# Variants of a minibinder against a phage gp6-like head-tail connector protein

Target, a phage gp6-like head-tail connector protein from Pseudoxanthomonas: MITVVDLRAFVRVIGDDLDDQLVLALTAGRAEAAAYLGRTPDEEVTDEAMGTLYLARSHFDDADADRCRQVGRLLLFPFRVGSGVGGA

Starting binder: QSLAELYQSPQFQRLEDAFVDFIDEMKEEKAKKGGSSESLSEESVRRKLYEAVEKAAEEMGLENEEEIEAFFSPKMKQAVVQFILEELR

Backbone model:
Amino acid sequence: MITVVDLRAFVRVIGDDLDDQLVLALTAGRAEAAAYLGRTPDEEVTDEAMGTLYLARSHFDDADADRCRQVGRLLLFPFRVGSGVGGA
Amino acid sequence: QSLAELYQSPQFQRLEDAFVDFIDEMKEEKAKKGGSSESLSEESVRRKLYEAVEKAAEEMGLENEEEIEAFFSPKMKQAVVQFILEELR
């Protein structure tokens, strides 16, 4: 399960002064991951969790947003409903 | 806590860099060939991916197929090919 602490460490923010913004970014990243997947991401699966974290970072860090979105979508792509790649 | 340890690992950082470099290379390849349509065929993307994986594996010091597949599994390689075809066409 992804936490605000995980995202804070991922974006290298020191302290909790930006936690309200990080919560919003994590919420946005989860929503974007779910829309991309066609289902709620399983945050116990490492690649789905990391993909969700990258999408959350893209909603927090404008300078790297495009890079984060690309990596996040790549990590989630095999798990998309109907992709055929994530099947056994 | 464990996700932070994964992200900070040298192996994951090298993998992220390899993905970004490959995506940038495919964007450049599309632009180099006139920026249009058919320059990004599945075959050409797959061949470029094999070259990028071989180069990345050499830089990482991976010496055998088992080590390479730990980072660049057949499933991951197919996912990258399809991702490029859907995202950059």

All structures were computed, and every binding outcome is a prediction drawn from a modelled interface, not a measurement.

## Y7A and K75R

Binder Tyr7, in helix 1, lay against target Phe10 and Met50, while Lys75, in helix 5, touched target Val85. Under these swaps, predicted affinity rose, and the variant became the working design. Ala7 kept both partners, Arg75 only grazed Val85, and binder Ala4 gained contact with target Asp6, Ala9 and Phe10. Removing the ring may have let helix 1 settle closer, although neither swap was tested alone.

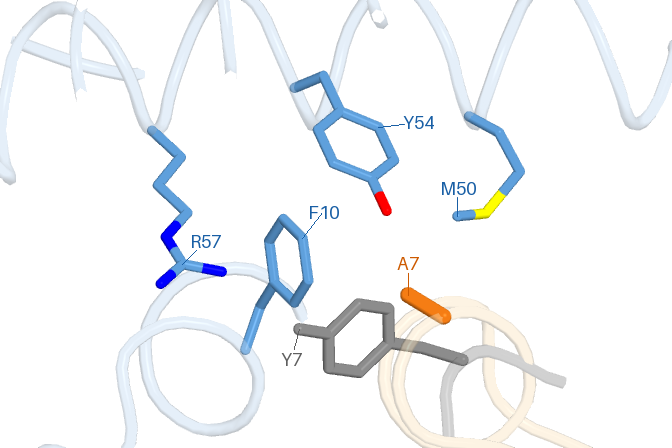
Y7A beside target Phe10, Met50, Tyr54 and Arg57, with the old side chain gray, the new one orange and target residues blue. Here and below, any dashes link polar atoms that lie close in one sampled model; the text counts only contacts that most of the models share.

## L3M and F83Y

Binder Leu3, in helix 1, rested on target Ile2, Ala49 and Met50, and Phe83, in helix 5, on target Arg73, Leu74 and Phe77. The predicted effect of the pair was weaker binding. No reliable bound arrangement emerged, so whether the flexible methionine or the added hydroxyl was responsible remained unclear.

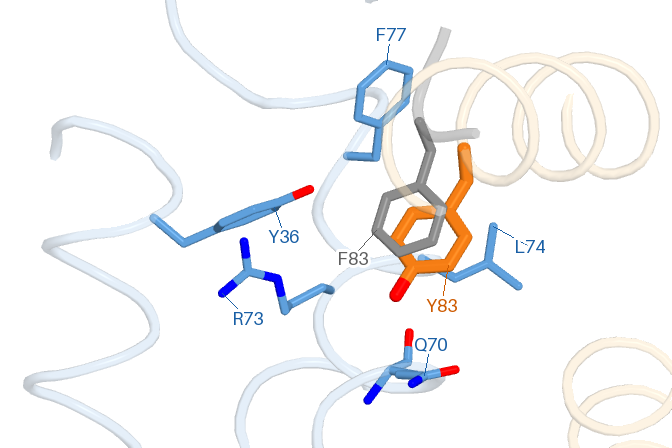
F83Y with target Arg73, Leu74 and Phe77.

## A7F, F12Y and E86D

Binder Ala7 touched target Phe10 and Met50, and Phe12, in helix 2, touched Met50 and Tyr54. Binder Glu86, in helix 5, lay on target Phe77 and formed a salt bridge with Arg80. Compared with the working design, this variant gave looser predicted binding. Its placement was uncertain. Renewed bulk at position 7, a hydroxyl at 12 or a shorter acid at 86 could each have disturbed the fit.

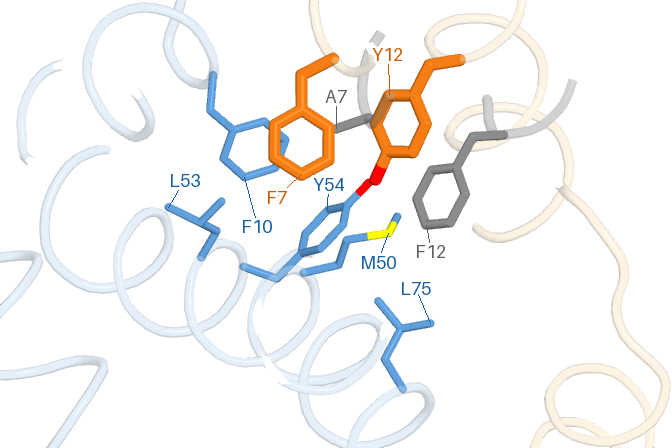
A7F and F12Y near target Phe10, Met50 and Tyr54.

## V20L and F83W

Binder Val20, in helix 2, contacted target Arg67, and Phe83 sat against target Arg73, Leu74 and Phe77. This form was predicted to perform far worse than the working design. It could not be placed confidently on the target. Both swaps enlarged an interface side chain, so crowding was a plausible cause.

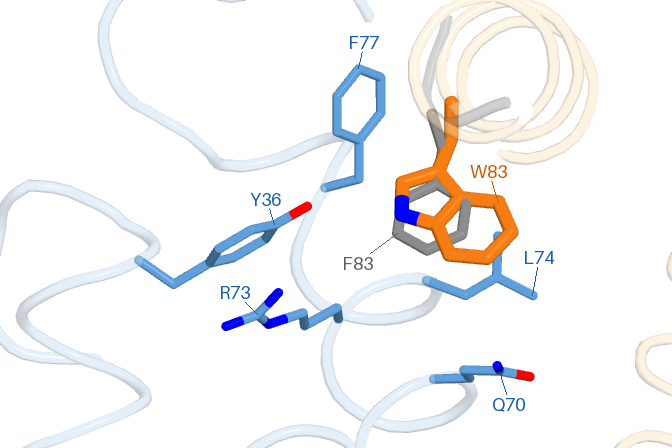
F83W with target Arg73, Leu74 and Phe77.

## L15M and I23M

In binder helix 2, Leu15 had no steady target contact and Ile23 leaned on target Gln70. The pair was a predicted gain for binding and was carried forward. Met15 made no steady contact and Met23 only brushed Gln70. However, binder Phe19 reached target Gln70 and Val71, and binder Gln8 hydrogen-bonded to the backbone of target Phe10. Binder Ala4 lost target Asp6, and Ala79 lost target Pro78. The benefit may have come indirectly, through repacking around the flexible methionines.

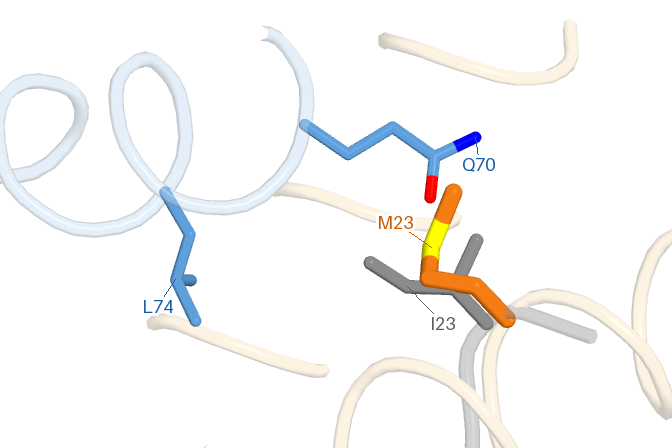
I23M near target Gln70 and Leu74.

## D17E and Q82W

Binder Asp17, in helix 2, formed a salt bridge with target Arg67, and Gln82, in helix 5, touched target Phe77. Carrying these swaps, the binder was impaired in predicted binding relative to the working design. Glu17 scarcely reached Arg67, while Trp82 kept Phe77 and added target Val85. The longer acid may have been poorly placed for charge pairing, though the tryptophan could also have contributed.

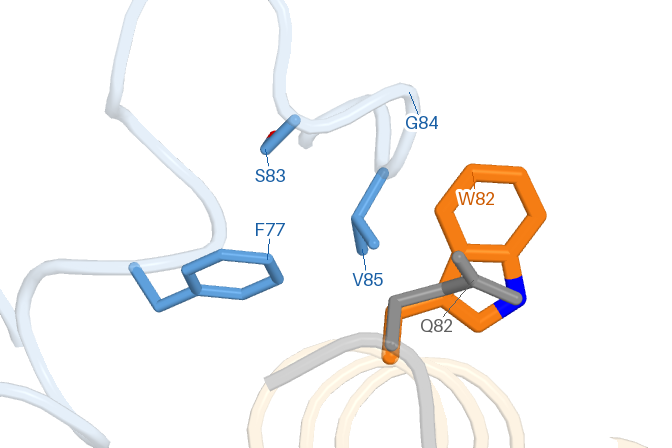
Q82W beside target Phe77 and Val85.

## F83M

Binder Phe83, which packed against target Arg73, Leu74 and Phe77, was swapped alone. Predicted affinity fell. Met83 kept those partners, but binder Glu16 lost its salt bridge to target Arg67 and Phe19 lost target Gln70. New contacts, including a salt bridge from binder Asp21 to Arg67, did not make up the difference. A rigid, flat ring probably filled this site better than a flexible chain.

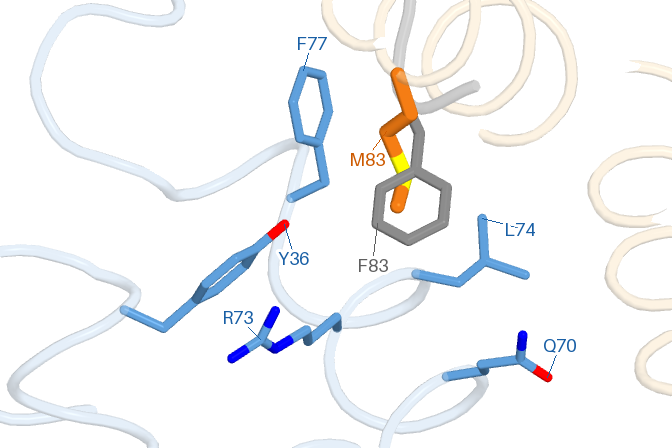
F83M with target Arg73, Leu74 and Phe77.

## Q8D, K32A and V80M

Binder Gln8, in helix 1, hydrogen-bonded to the backbone of target Ala9 and Phe10. Lys32, in helix 2, had no steady contact, and Val80, in helix 5, touched target Leu74. Together, the swaps were expected to weaken binding. Asp8 traded the hydrogen bonds for a salt bridge with target Arg12, Ala32 made no contact, and Met80 stayed on Leu74. Binder Met23 settled on target Gln70, but Phe19 lost target Val71, possibly because the longer Met80 altered the nearby packing.

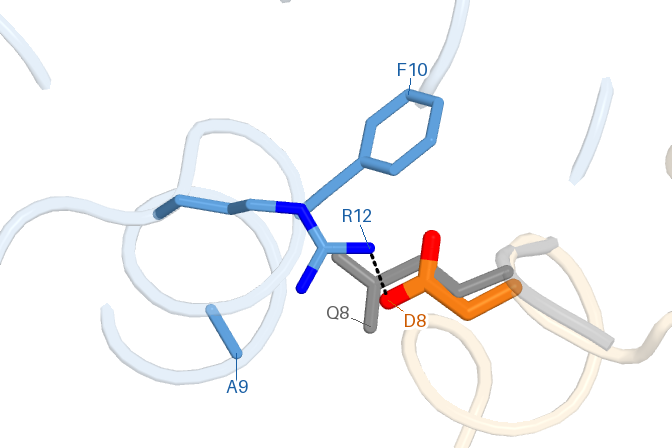
Q8D near target Ala9, Phe10 and Arg12.

## A4T, L6I and F83W

In binder helix 1, Ala4 touched target Ala9 and Phe10, and Leu6 touched Met50. Binder Phe83 held target Arg73, Leu74 and Phe77. The variant produced much looser predicted binding than the working design, and no dependable complex was obtained. This second large loss with Trp83 suggested that the ring was too big, although β-branched threonine and isoleucine might also have strained helix 1.

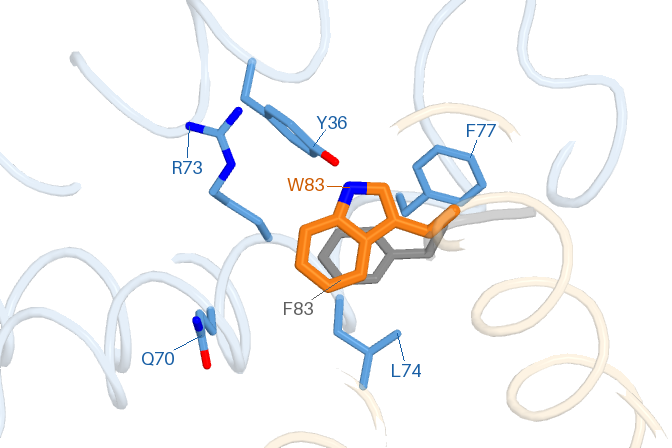
F83W beside target Arg73, Leu74 and Phe77.

## K27D and V80A

Binder Lys27, in helix 2, grazed target Gln70, and Val80 packed against target Leu74. In the prediction, this form performed far worse than the working design. Asp27 had no steady contact, Ala80 hardly met Leu74, and binder Phe19 lost target Val71, despite some new contacts elsewhere. Alanine probably left Leu74 poorly covered, but the charge reversal could have shared the blame.

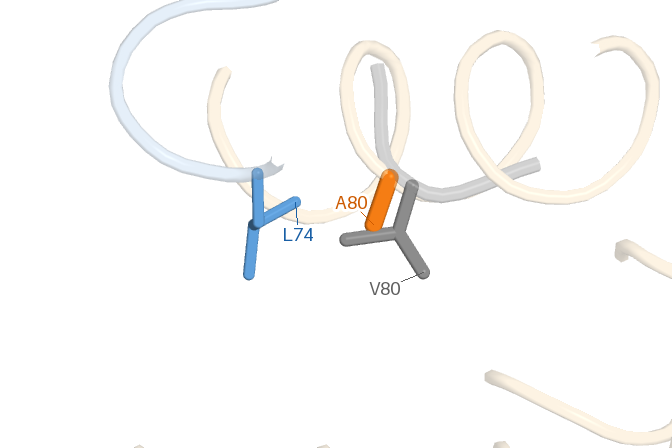
V80A beside target Leu74.

## Q8D, E29Q and I84A

Binder Gln8 bonded to the backbone of target Ala9 and Phe10, whereas Glu29 in helix 2 and Ile84 in helix 5 had no steady contacts. The combination was a computed gain for binding and became the working design. Asp8 again paired with target Arg12, while Gln29 and Ala84 stayed off the target. Binder Phe12, Met23 and Met76 gained packing on target Leu75, Gln70 and Leu74, respectively. Since Asp8 had also appeared in a variant predicted to bind less well, the salt bridge alone did not decide the outcome, and the added packing may have mattered.

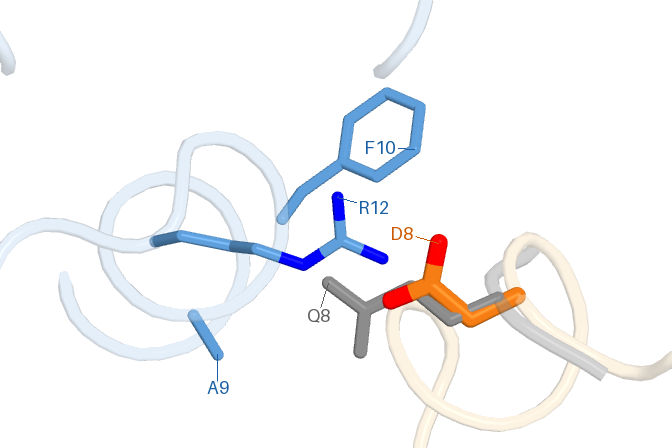
Q8D with target Ala9, Phe10 and Arg12.

## Q13M

Binder Gln13, in helix 2, lightly touched target Tyr54. Carrying methionine there, the binder was predicted to bind less well than the working design. Met13 had no steady target contact. A polar side chain may have suited this edge of the interface better, though so faint a contact explained little.

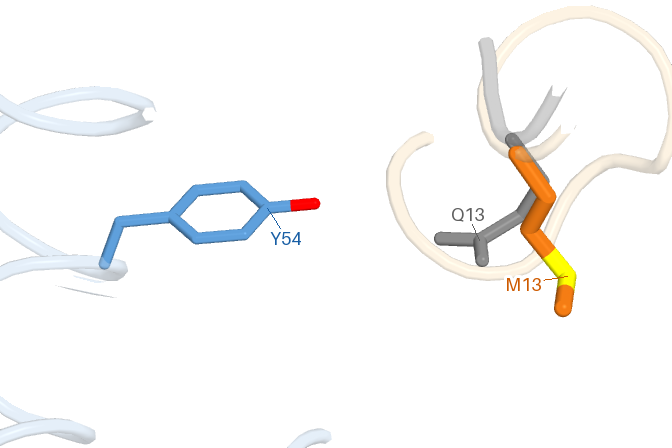
Q13M near target Tyr54.

## Q82G

Binder Gln82 lay against target Phe77. Under this single swap, modelled affinity moved upward, and Gly82 was kept. It made only marginal contact with Phe77, and no new contacts accounted for the gain. Given the earlier loss with a variant containing Trp82, a side chain here may have been more hindrance than help.

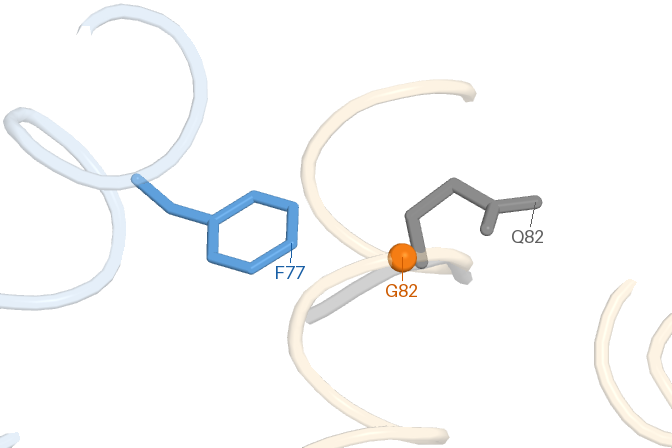
Q82G beside target Phe77.

## D24K and E59K

Neither binder Asp24, in helix 2, nor Glu59, in helix 3, contacted the target steadily. The predicted effect of reversing both charges was neither stronger nor weaker binding, and the working design was retained. The lysines also made no steady contact, consistent with positions outside the interface.

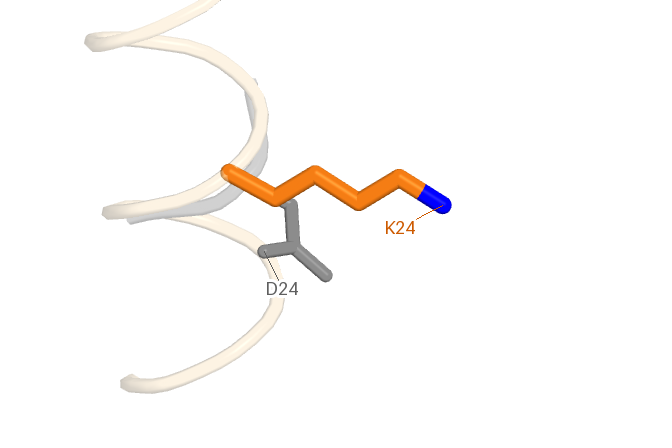
D24K, with no target residue close enough to be drawn.

## M23T and R75I

Binder Met23 packed against target Gln70, while Arg75 had no steady contact. Compared with the working design, the pair produced much looser predicted binding. Thr23 hydrogen-bonded to Gln70, Ile75 skimmed target Val85 and Gly86, and binder Glu87 gained a hydrogen bond to target Tyr36. Meanwhile, binder Ala7 lost target Met50 and Tyr54, and Met76 lost target Leu74. The new polar bonds apparently could not replace that hydrophobic packing.

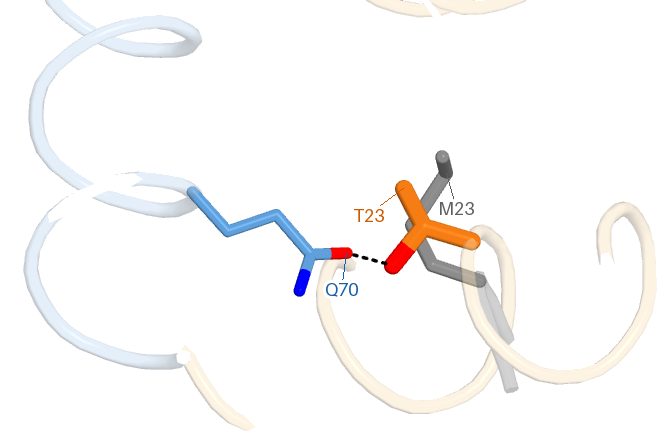
M23T beside target Gln70.

## E59K and V80M

Binder Glu59 lay outside the interface, and Val80 touched target Leu74. This form was predicted to perform worse than the working design. Lys59 made no steady contact and Met80 remained on Leu74. Because E59K had been part of a neutral pair, suspicion fell on the methionine, whose shape may have fitted less well than compact valine.

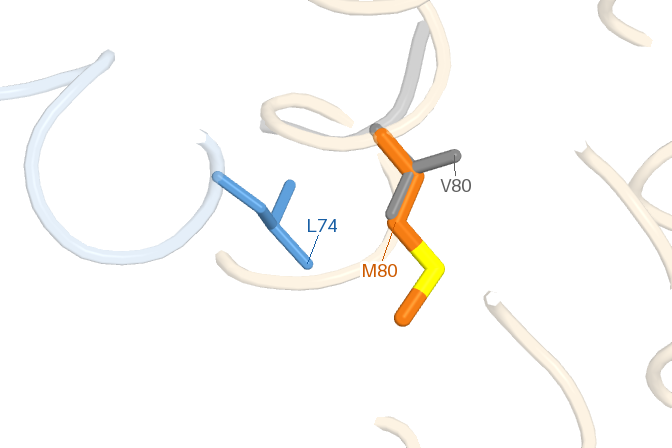
V80M beside target Leu74.

## R14A and V80M

Binder Arg14, in helix 2, had no steady contact, and Val80 rested on target Leu74. These swaps were a predicted loss for binding. Ala14 stayed off the target and Met80 kept Leu74, but binder Ala7 lost target Met50. Every variant containing Met80 had fared worse, which pointed to a poor fit there, although it was never tested alone.

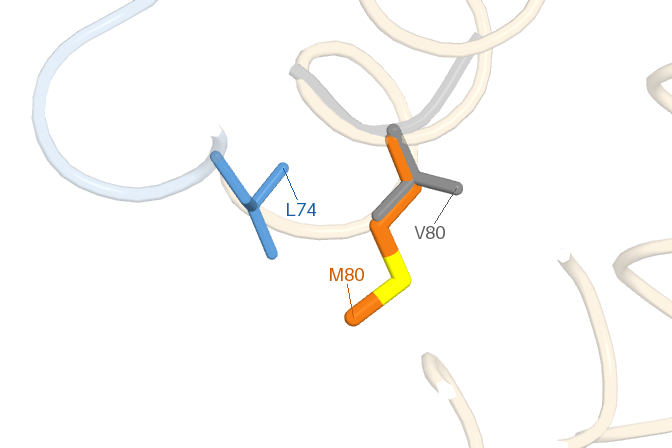
V80M next to target Leu74.

## K55E and E63T

Binder Lys55, in helix 3, and Glu63, in a loop, made no steady target contacts. Carrying both swaps, the binder was essentially unchanged in predicted binding, and they were not adopted. Neither new residue engaged the target, which probably explained the tolerance.

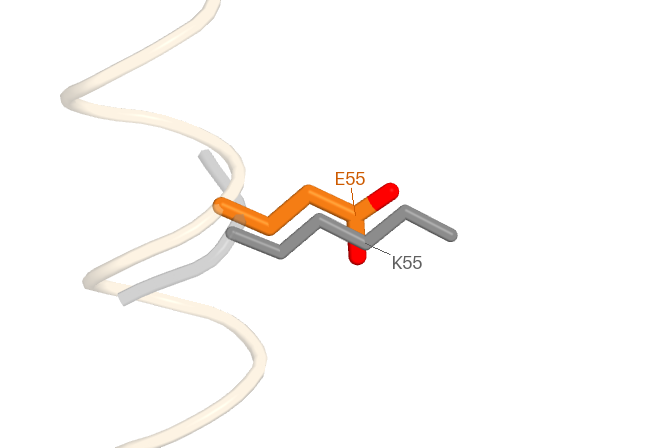
K55E, with no target residue near enough to be shown.

## Final design

The best design carried Y7A, Q8D, L15M, I23M, E29Q, K75R, Q82G and I84A. It had a confidently modelled interface and was predicted to bind far better than the starting binder.

Final sequence: QSLAELADSPQFQRMEDAFVDFMDEMKEQKAKKGGSSESLSEESVRRKLYEAVEKAAEEMGLENEEEIEAFFSPRMKQAVVGFALEELR

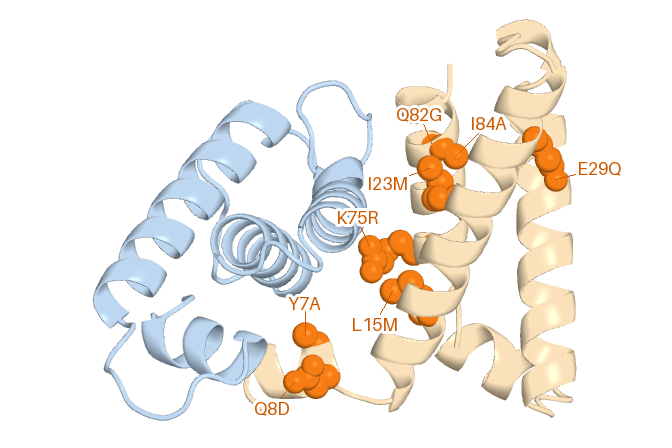
The final complex, with the target pale blue, the binder pale orange and side chains that differ from the start as orange spheres.

## What the predictions favor

The predictions favored close hydrophobic packing on two target patches. Around target Phe10, Met50 and Tyr54, the binder used Leu3, Leu6 and Phe12, with small alanines at positions 4 and 7. Along target Gln70 to Phe77, it used Phe19, Met23, Met76, Val80 and Phe83. In single swaps, the predictions preferred phenylalanine to methionine at 83, and glycine to glutamine at 82.

Acidic binder residues met the surrounding target arginines: Asp8 with Arg12, Glu16 and Asp17 with Arg67, Glu86 with Arg80, and Glu87 with Arg73. Binder Glu16 also hydrogen-bonded to target Tyr54. Paired swaps at binder positions 24, 55, 59 and 63 made little predicted difference.

The predictions argued against methionine at binder positions 13 and 83. With less certainty, because other swaps came along, they also disfavored larger rings at 83, methionine or alanine at 80, lengthening Asp17, and trading hydrophobic packing for hydrogen bonds.